Fitting a helical minibinder to 5-carboxymethyl-2-hydroxymuconate delta-isomerase

How does a small protein grip a surface that mixes exposed leucines and alanines with charged side chains and loop backbone? It must cover the nonpolar atoms while giving the polar ones either a partner or access to water. Our target, 5-carboxymethyl-2-hydroxymuconate delta-isomerase from Pseudomonadota, poses this problem to a two-helix binder of 63 residues.

The target sequence is: MPHFITECTDNIRQQAQLPALFAQVSLLLAGSGLFPLGGIRSRAHWIDTWQMADGRHEYAFVHMTLKIGHGRTPDQLQPVMNDLFALIKTHFAPLMAERYLALSLAVEELPEVLNFKQNNVHALFRKD

The starting binder, our first running best, is: SKEEKKIIIEMAIEQARITIEDYDQYLEKNGGDKNSKKSKAIEEQLIGTLALLLKIILRVLAQ

Co-folded model of the target and the binder:
Amino acid sequence: MPHFITECTDNIRQQAQLPALFAQVSLLLAGSGLFPLGGIRSRAHWIDTWQMADGRHEYAFVHMTLKIGHGRTPDQLQPVMNDLFALIKTHFAPLMAERYLALSLAVEELPEVLNFKQNNVHALFRKD
Amino acid sequence: SKEEKKIIIEMAIEQARITIEDYDQYLEKNGGDKNSKKSKAIEEQLIGTLALLLKIILRVLAQ
């Protein structure tokens, strides 16, 4: 049940084109074979109050967090996570070319215990 | 599953179509200024996105 979470300065709300990013993230994660399609969820949180660096320019940032379930090995994850950040850089390259922008991605593993889930979307993609 | 693989491939093909259409619209809107920093970044975005989508399709087909 991956959660792809973006925290974005709201001065790039339209230029960030997050729906396109989210579609590509879903494809990468599901296409890896490690994450069932029906468990992948992405969202944006827009920041209206921030300070970055010296405050002297129209800075922007996108901090991304991917929260994933327990049980995958580093060898399984590393290639997919490398591809994820490459995807992110590719998506934001036009914006990076025209303004000051910081991108960051952190991957977090949720615990095996005290982790409760119920999701009826999975059945849509398990029909053979 | 077979259904999931089919859907992922269909989604990847649709994203490729959208990406190409977005690039075509950019070219028409901007008159073809190919030397600007933004125009070069848009071209690199197109190339990188299509390469990723193909990689995803191939990976799914190999499963």

Every structure here is predicted, and every effect on binding is a computed judgment of the modelled interface, not a measurement. Mutations always refer to the binder.

We begin with Q15G in helix 1, where the glutamine rests against target Ala23 and Leu27. Placed in the running best, it shifts predicted binding unfavorably and is dropped. Glycine makes no lasting contact, so the likely costs are lost packing and a floppier helix.

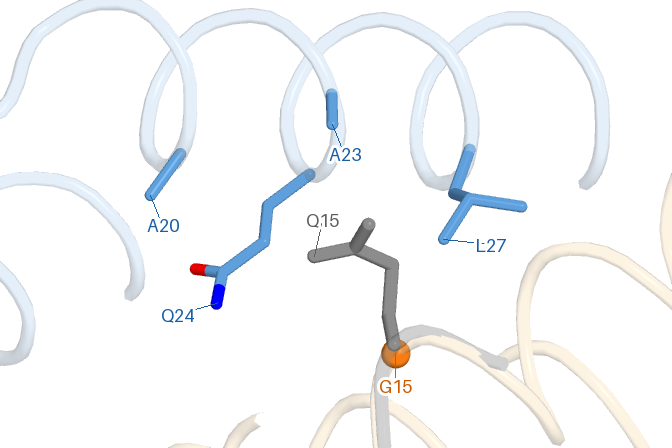
Q15G beside target Ala20, Ala23, Gln24 and Leu27, with the old side chain gray, the new residue orange and the target blue. These views use one predicted model apiece and draw its polar contacts as dashes; the description keeps to bonds found in a majority of the models.

Next, E3Y replaces a glutamate early in helix 1 that only grazes target Leu124, Phe125, Lys127 and Asp128. Relative to the running best, it seems to favor complex formation in the model, and it is carried forward. Tyr3 lies against target Phe125 and Lys127, probably because a ring covers the phenyl group and the lysine's hydrocarbon stem better than a carboxylate can.

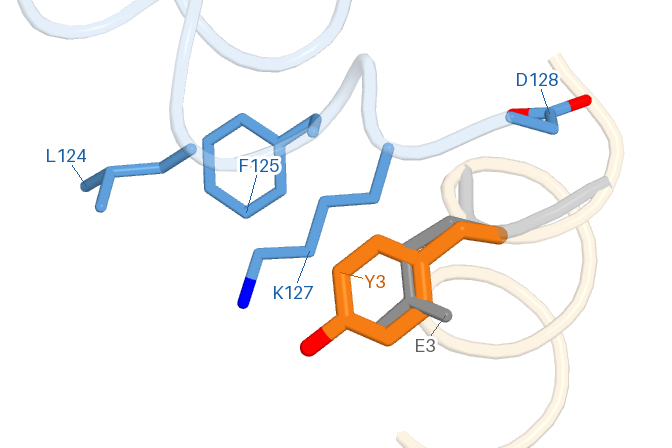
E3Y with target Leu124, Phe125, Lys127 and Asp128.

Now consider L27V, L54I and R59K together. Binder Leu27 and Leu54 have no stable target partner, while Arg59 in helix 2 forms a salt bridge with target Asp83. These changes do not alter predicted affinity and are not kept. Lys59 settles against target Ser32 instead, suggesting that this bridge is dispensable.

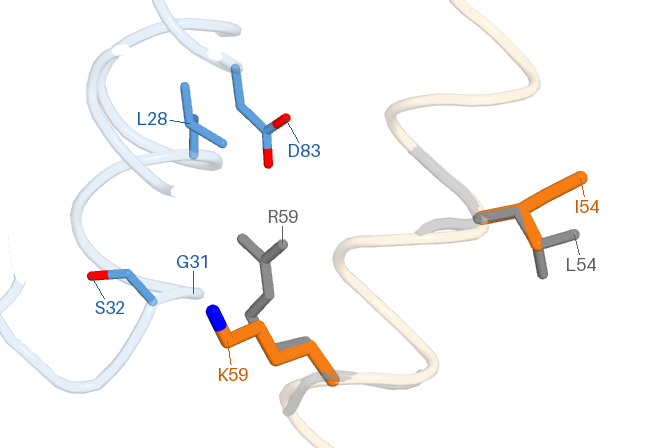
R59K and L54I with target Leu28, Gly31, Ser32 and Asp83.

Another variant combines S1Q, Q15F and T49H. Binder Ser1 hydrogen-bonds to the backbone of target Phe125, Gln15 covers target Ala23 and Leu27, and Thr49 brushes target Gln24 and Thr90. The variant is predicted to underperform the running best and is discarded. Phe15 meets target Ala20, Ala23 and Gln24, and His49 hydrogen-bonds to that glutamine. These gains may not repay the lost backbone bond and the lost contact with target Leu27.

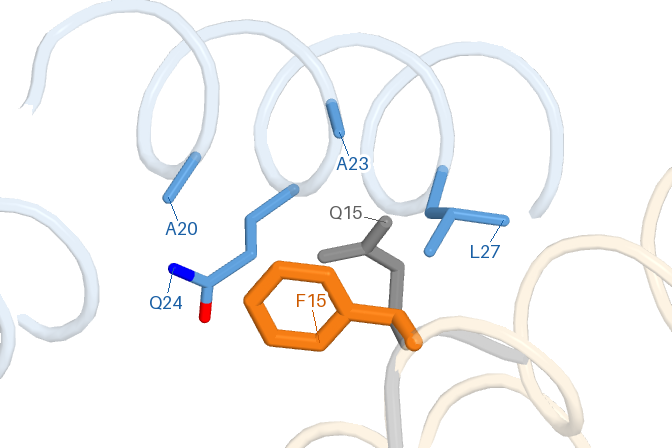
Q15F with target Ala20, Ala23, Gln24 and Leu27.

Take E4I, A12R and I56M next. Binder Glu4 hydrogen-bonds to the backbone of target Leu37 and touches both it and target Phe125. Ala12 and Ile56 share target Leu27, with Ile56 also reaching target Leu28. Predicted affinity is greatly diminished, and the variant is rejected. The binder cannot be placed reliably, so contacts offer no explanation. Losing the glutamate's bond or crowding an arginine into an alanine's space could each contribute.

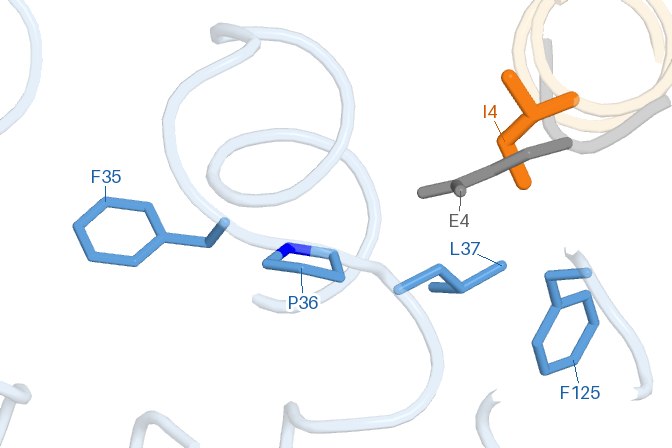
E4I with target Phe35, Pro36, Leu37 and Phe125.

K38R exchanges a helix 2 lysine that lies along target Glu98 and pairs with its charge. The computed effect on binding is null, so lysine stays. Arginine makes the same salt bridge, apparently doing the same job, and a new contact between binder Ile7 and target Leu37 brings no evident benefit.

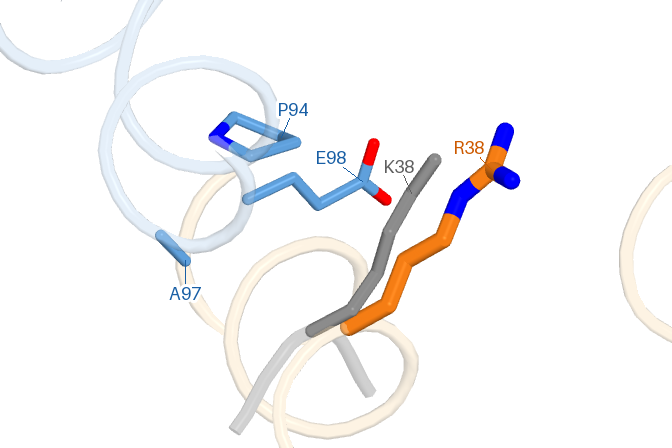
K38R with target Pro94, Ala97 and Glu98.

Q15E, K38L and I56V alter that lysine and two residues touching target Leu27: Gln15, which also meets target Ala23, and Ile56, which also meets target Leu28. Together they shift predicted binding favorably, and all three join the running best. Glu15 hydrogen-bonds to target Gln24, and both it and Val56 stay on target Leu27. Leu38 gives up the salt bridge but lies against target Pro94 and Glu98. Leucine plausibly suits the nonpolar proline ring, although no single mutation can take the credit.

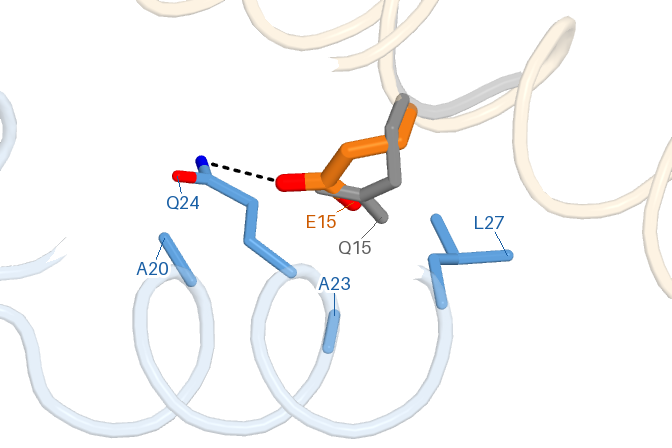
Q15E with target Ala20, Ala23, Gln24 and Leu27.

The following variant joins Y3K to the reversions E15Q and V56I. Tyr3 currently covers target Phe125 and Lys127 and bonds through its backbone to target Asp128, while Glu15 engages target Gln24 and shares target Leu27 with Val56. In the model, the set seems to disfavor complex formation, and it is dropped. The reversions restore their earlier contacts. Lys3 touches target Phe125 and bonds to the backbone of target Leu124 but leaves target Lys127, perhaps through charge repulsion. Any of the three may contribute.

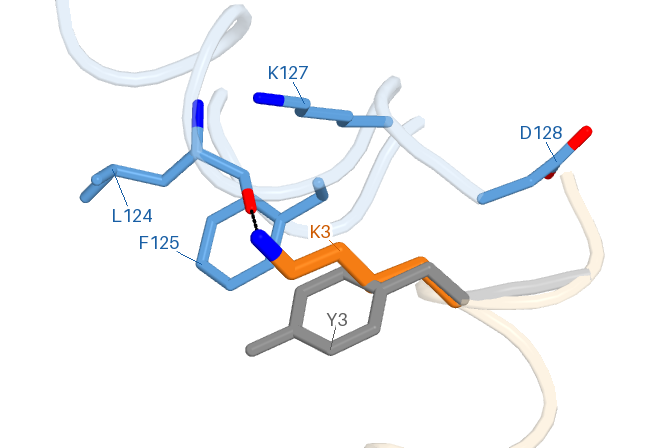
Y3K with target Leu124, Phe125, Lys127 and Asp128.

E21K, S36T and L46A change helical positions with no sustained target contact. They do not alter predicted affinity and are set aside. The new residues also stay clear of the target, yet the backbone bonds from binder Lys2 and Tyr3 to target Asp128 disappear, as does the bond from Glu15 to target Gln24. None of those bonds therefore looks essential.

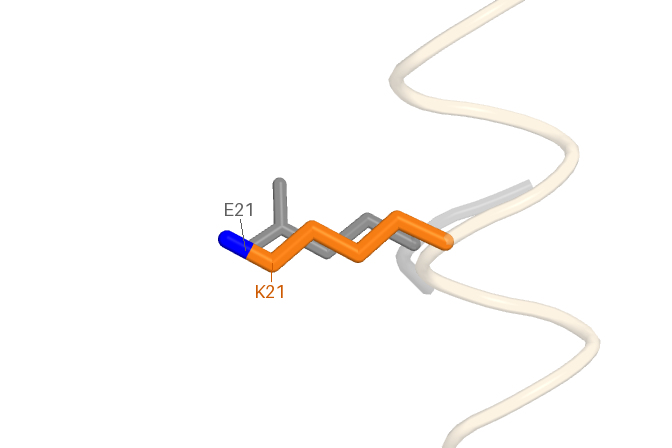
E21K, with no target residue near enough to draw.

Y3F removes the hydroxyl from the ring lying on target Phe125 and Lys127. The binder is predicted to match the running best, which keeps its tyrosine. Phe3 preserves both ring contacts without the backbone bond to target Asp128, implying that the ring is the useful part.

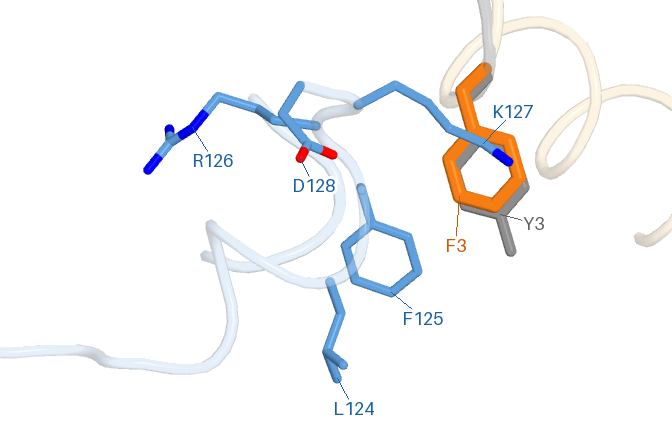
Y3F with target Leu124, Phe125, Arg126, Lys127 and Asp128.

We turn to A16I, D24E and L52M. Binder Ala16 and Asp24 in helix 1 lack regular target partners, whereas Leu52 in helix 2 meets target Leu87. Predicted affinity improves, and this variant becomes the running best. Met52 reaches target Gln24 as well as Leu87, while the other two remain out of contact. A flexible methionine may fill this space better, but indirect effects of its companions cannot be excluded.

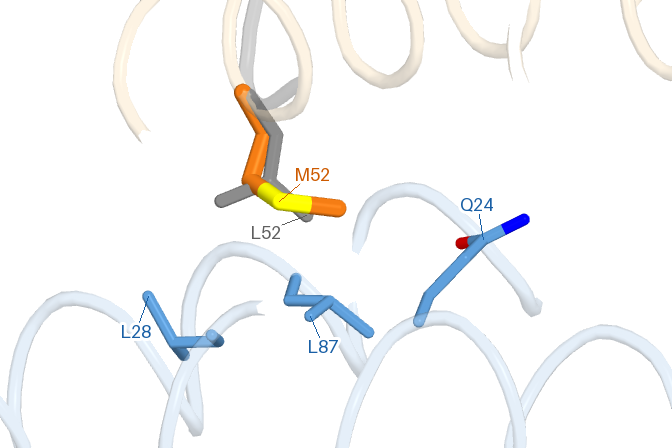
L52M with target Gln24, Leu28 and Leu87.

E44Q, L54I and K55R all lie in helix 2. Glu44 skims target Thr90, Leu54 has no stable partner, and Lys55 forms a salt bridge with target Asp83. The computed effect is null, and none is retained. Gln44 and Ile54 behave like their predecessors, while Arg55 only grazes the aspartate, so this bridge too seems expendable.

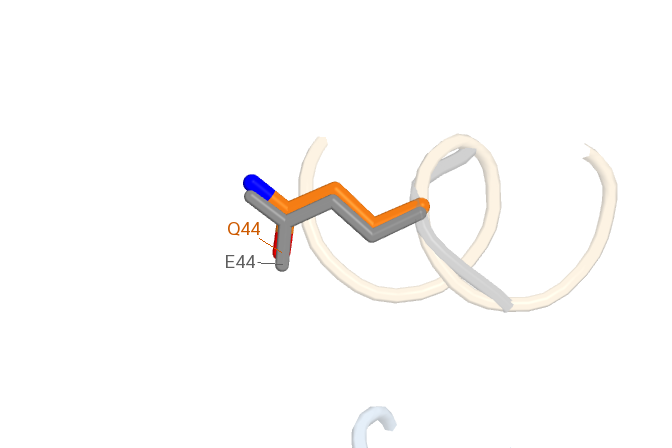
E44Q, with no target residue within drawing range.

E21K alone reverses a charge on helix 1 at a position without lasting target contact. It leaves predicted binding where it was and is not adopted. Lys21 finds no partner either, presumably because it is too distant.

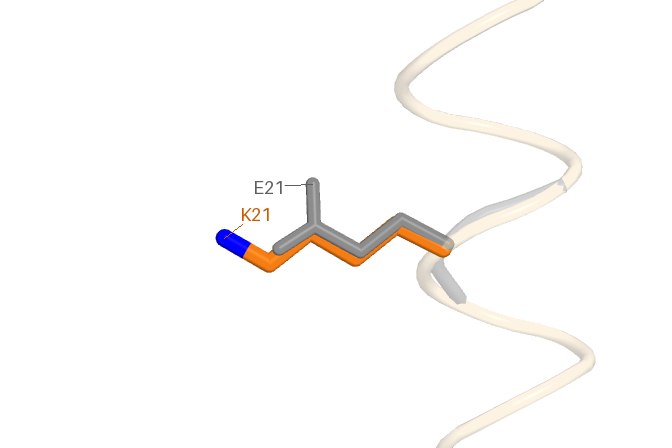
E21K, with no target residue close enough to appear.

Next come K2E, E43R and G48D. Binder Lys2 bonds through its backbone to target Asp128, Glu43 has no regular partner, and Gly48 brushes target Thr90. Modelled complex formation seems unaffected, so the running best stands. Glu2 loses its contact and Arg43 makes none, but Asp48 rests on target Thr90 and binder Gln45 bonds to that threonine's backbone. The gains and losses may cancel, or each may be small.

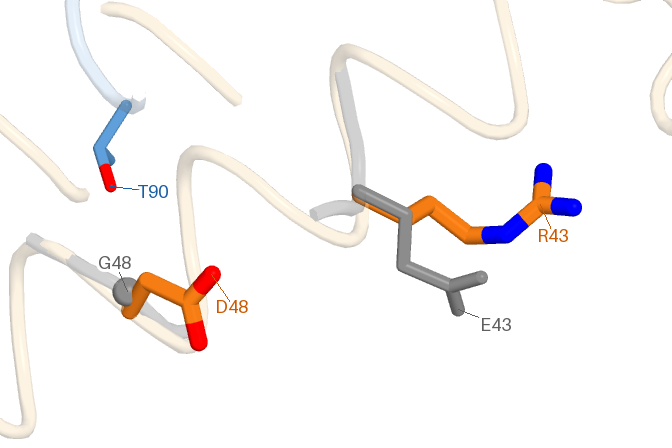
G48D and E43R with target Thr90.

K2N, A12L and V60Y change that same lysine, the alanine against target Leu27, and the helix 2 valine against target Gly31. They sharply decrease predicted affinity and are rejected. Each new residue keeps its partner, but binder Val56 moves from target Leu27 to Gly31, Met52 picks up target Leu28, and Gln63 loses its bond to the backbone of target Gly31. Extra bulk at position 12, 60 or both may force the helices to sit differently.

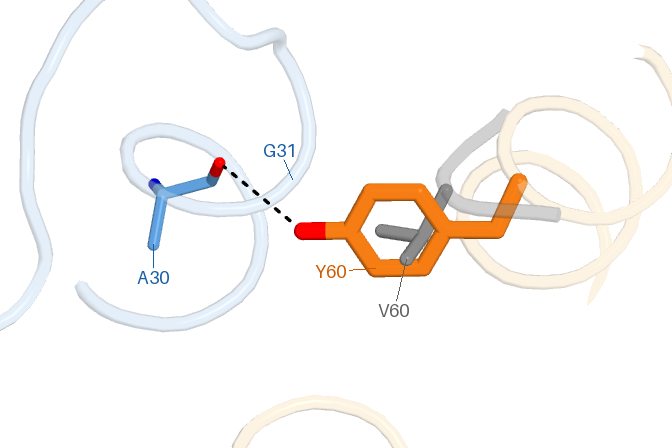
V60Y with target Ala30 and Gly31.

G31P and D33K, in the binder's connecting loop and without steady target contact, accompany I42T, whose isoleucine lies on target Pro94. The variant is expected to match the running best and is not kept. The loop stays uninvolved, Thr42 only skims the proline, and Glu15 loses its bond to target Gln24, suggesting that neither interaction contributes much.

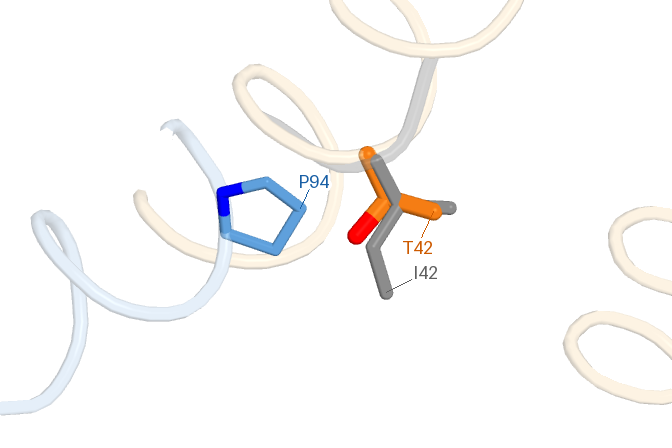
I42T with target Pro94.

I42T by itself puts a smaller, more polar side chain at this helix 2 contact with target Pro94. Predicted affinity is retained, and isoleucine stays. Threonine again makes only glancing contact, so close packing here appears optional.

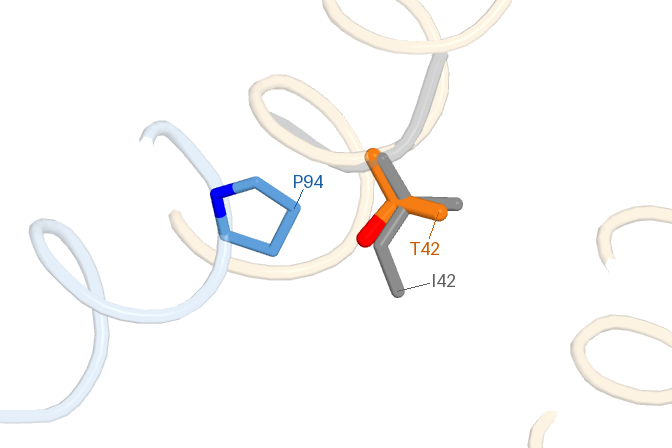
The single mutation I42T beside target Pro94.

The overall best carries E3Y, Q15E, A16I, D24E, K38L, L52M and I56V. Its interface is confidently modelled, and it is predicted to bind far better than the starting design.

Its sequence is: SKYEKKIIIEMAIEEIRITIEDYEQYLEKNGGDKNSKLSKAIEEQLIGTLAMLLKVILRVLAQ

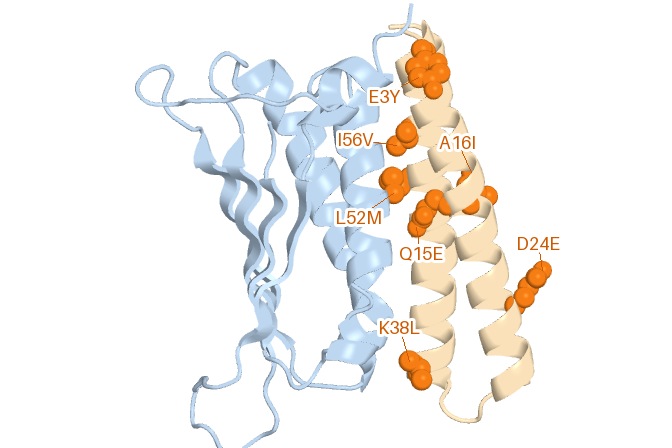
The whole final complex, with the target pale blue, the binder pale orange and side chains that differ from the start as orange spheres.

What does this target want? The predictions most clearly favor an aromatic ring at binder position 3, against target Phe125 and Lys127. They also favor keeping target Leu27 covered, here by binder Met11, Ala12, Glu15 and Val56. Leu38 on target Pro94 and Met52 between target Gln24 and Leu87 extend the nonpolar packing, although they, like Glu15 and Val56, are supported only in combinations. Binder Ser1, Glu4, Gln45 and Gln63 supply polar partners for the target's backbone.

The predictions tolerate losing either salt bridge to target Asp83 and show no gain from the charge swaps away from the interface. They disfavor glycine at position 15. They also counsel against enlarging Ala12, a feature of both steeply losing variants, and more tentatively against a bulky residue at position 60 or a nonpolar one at position 4.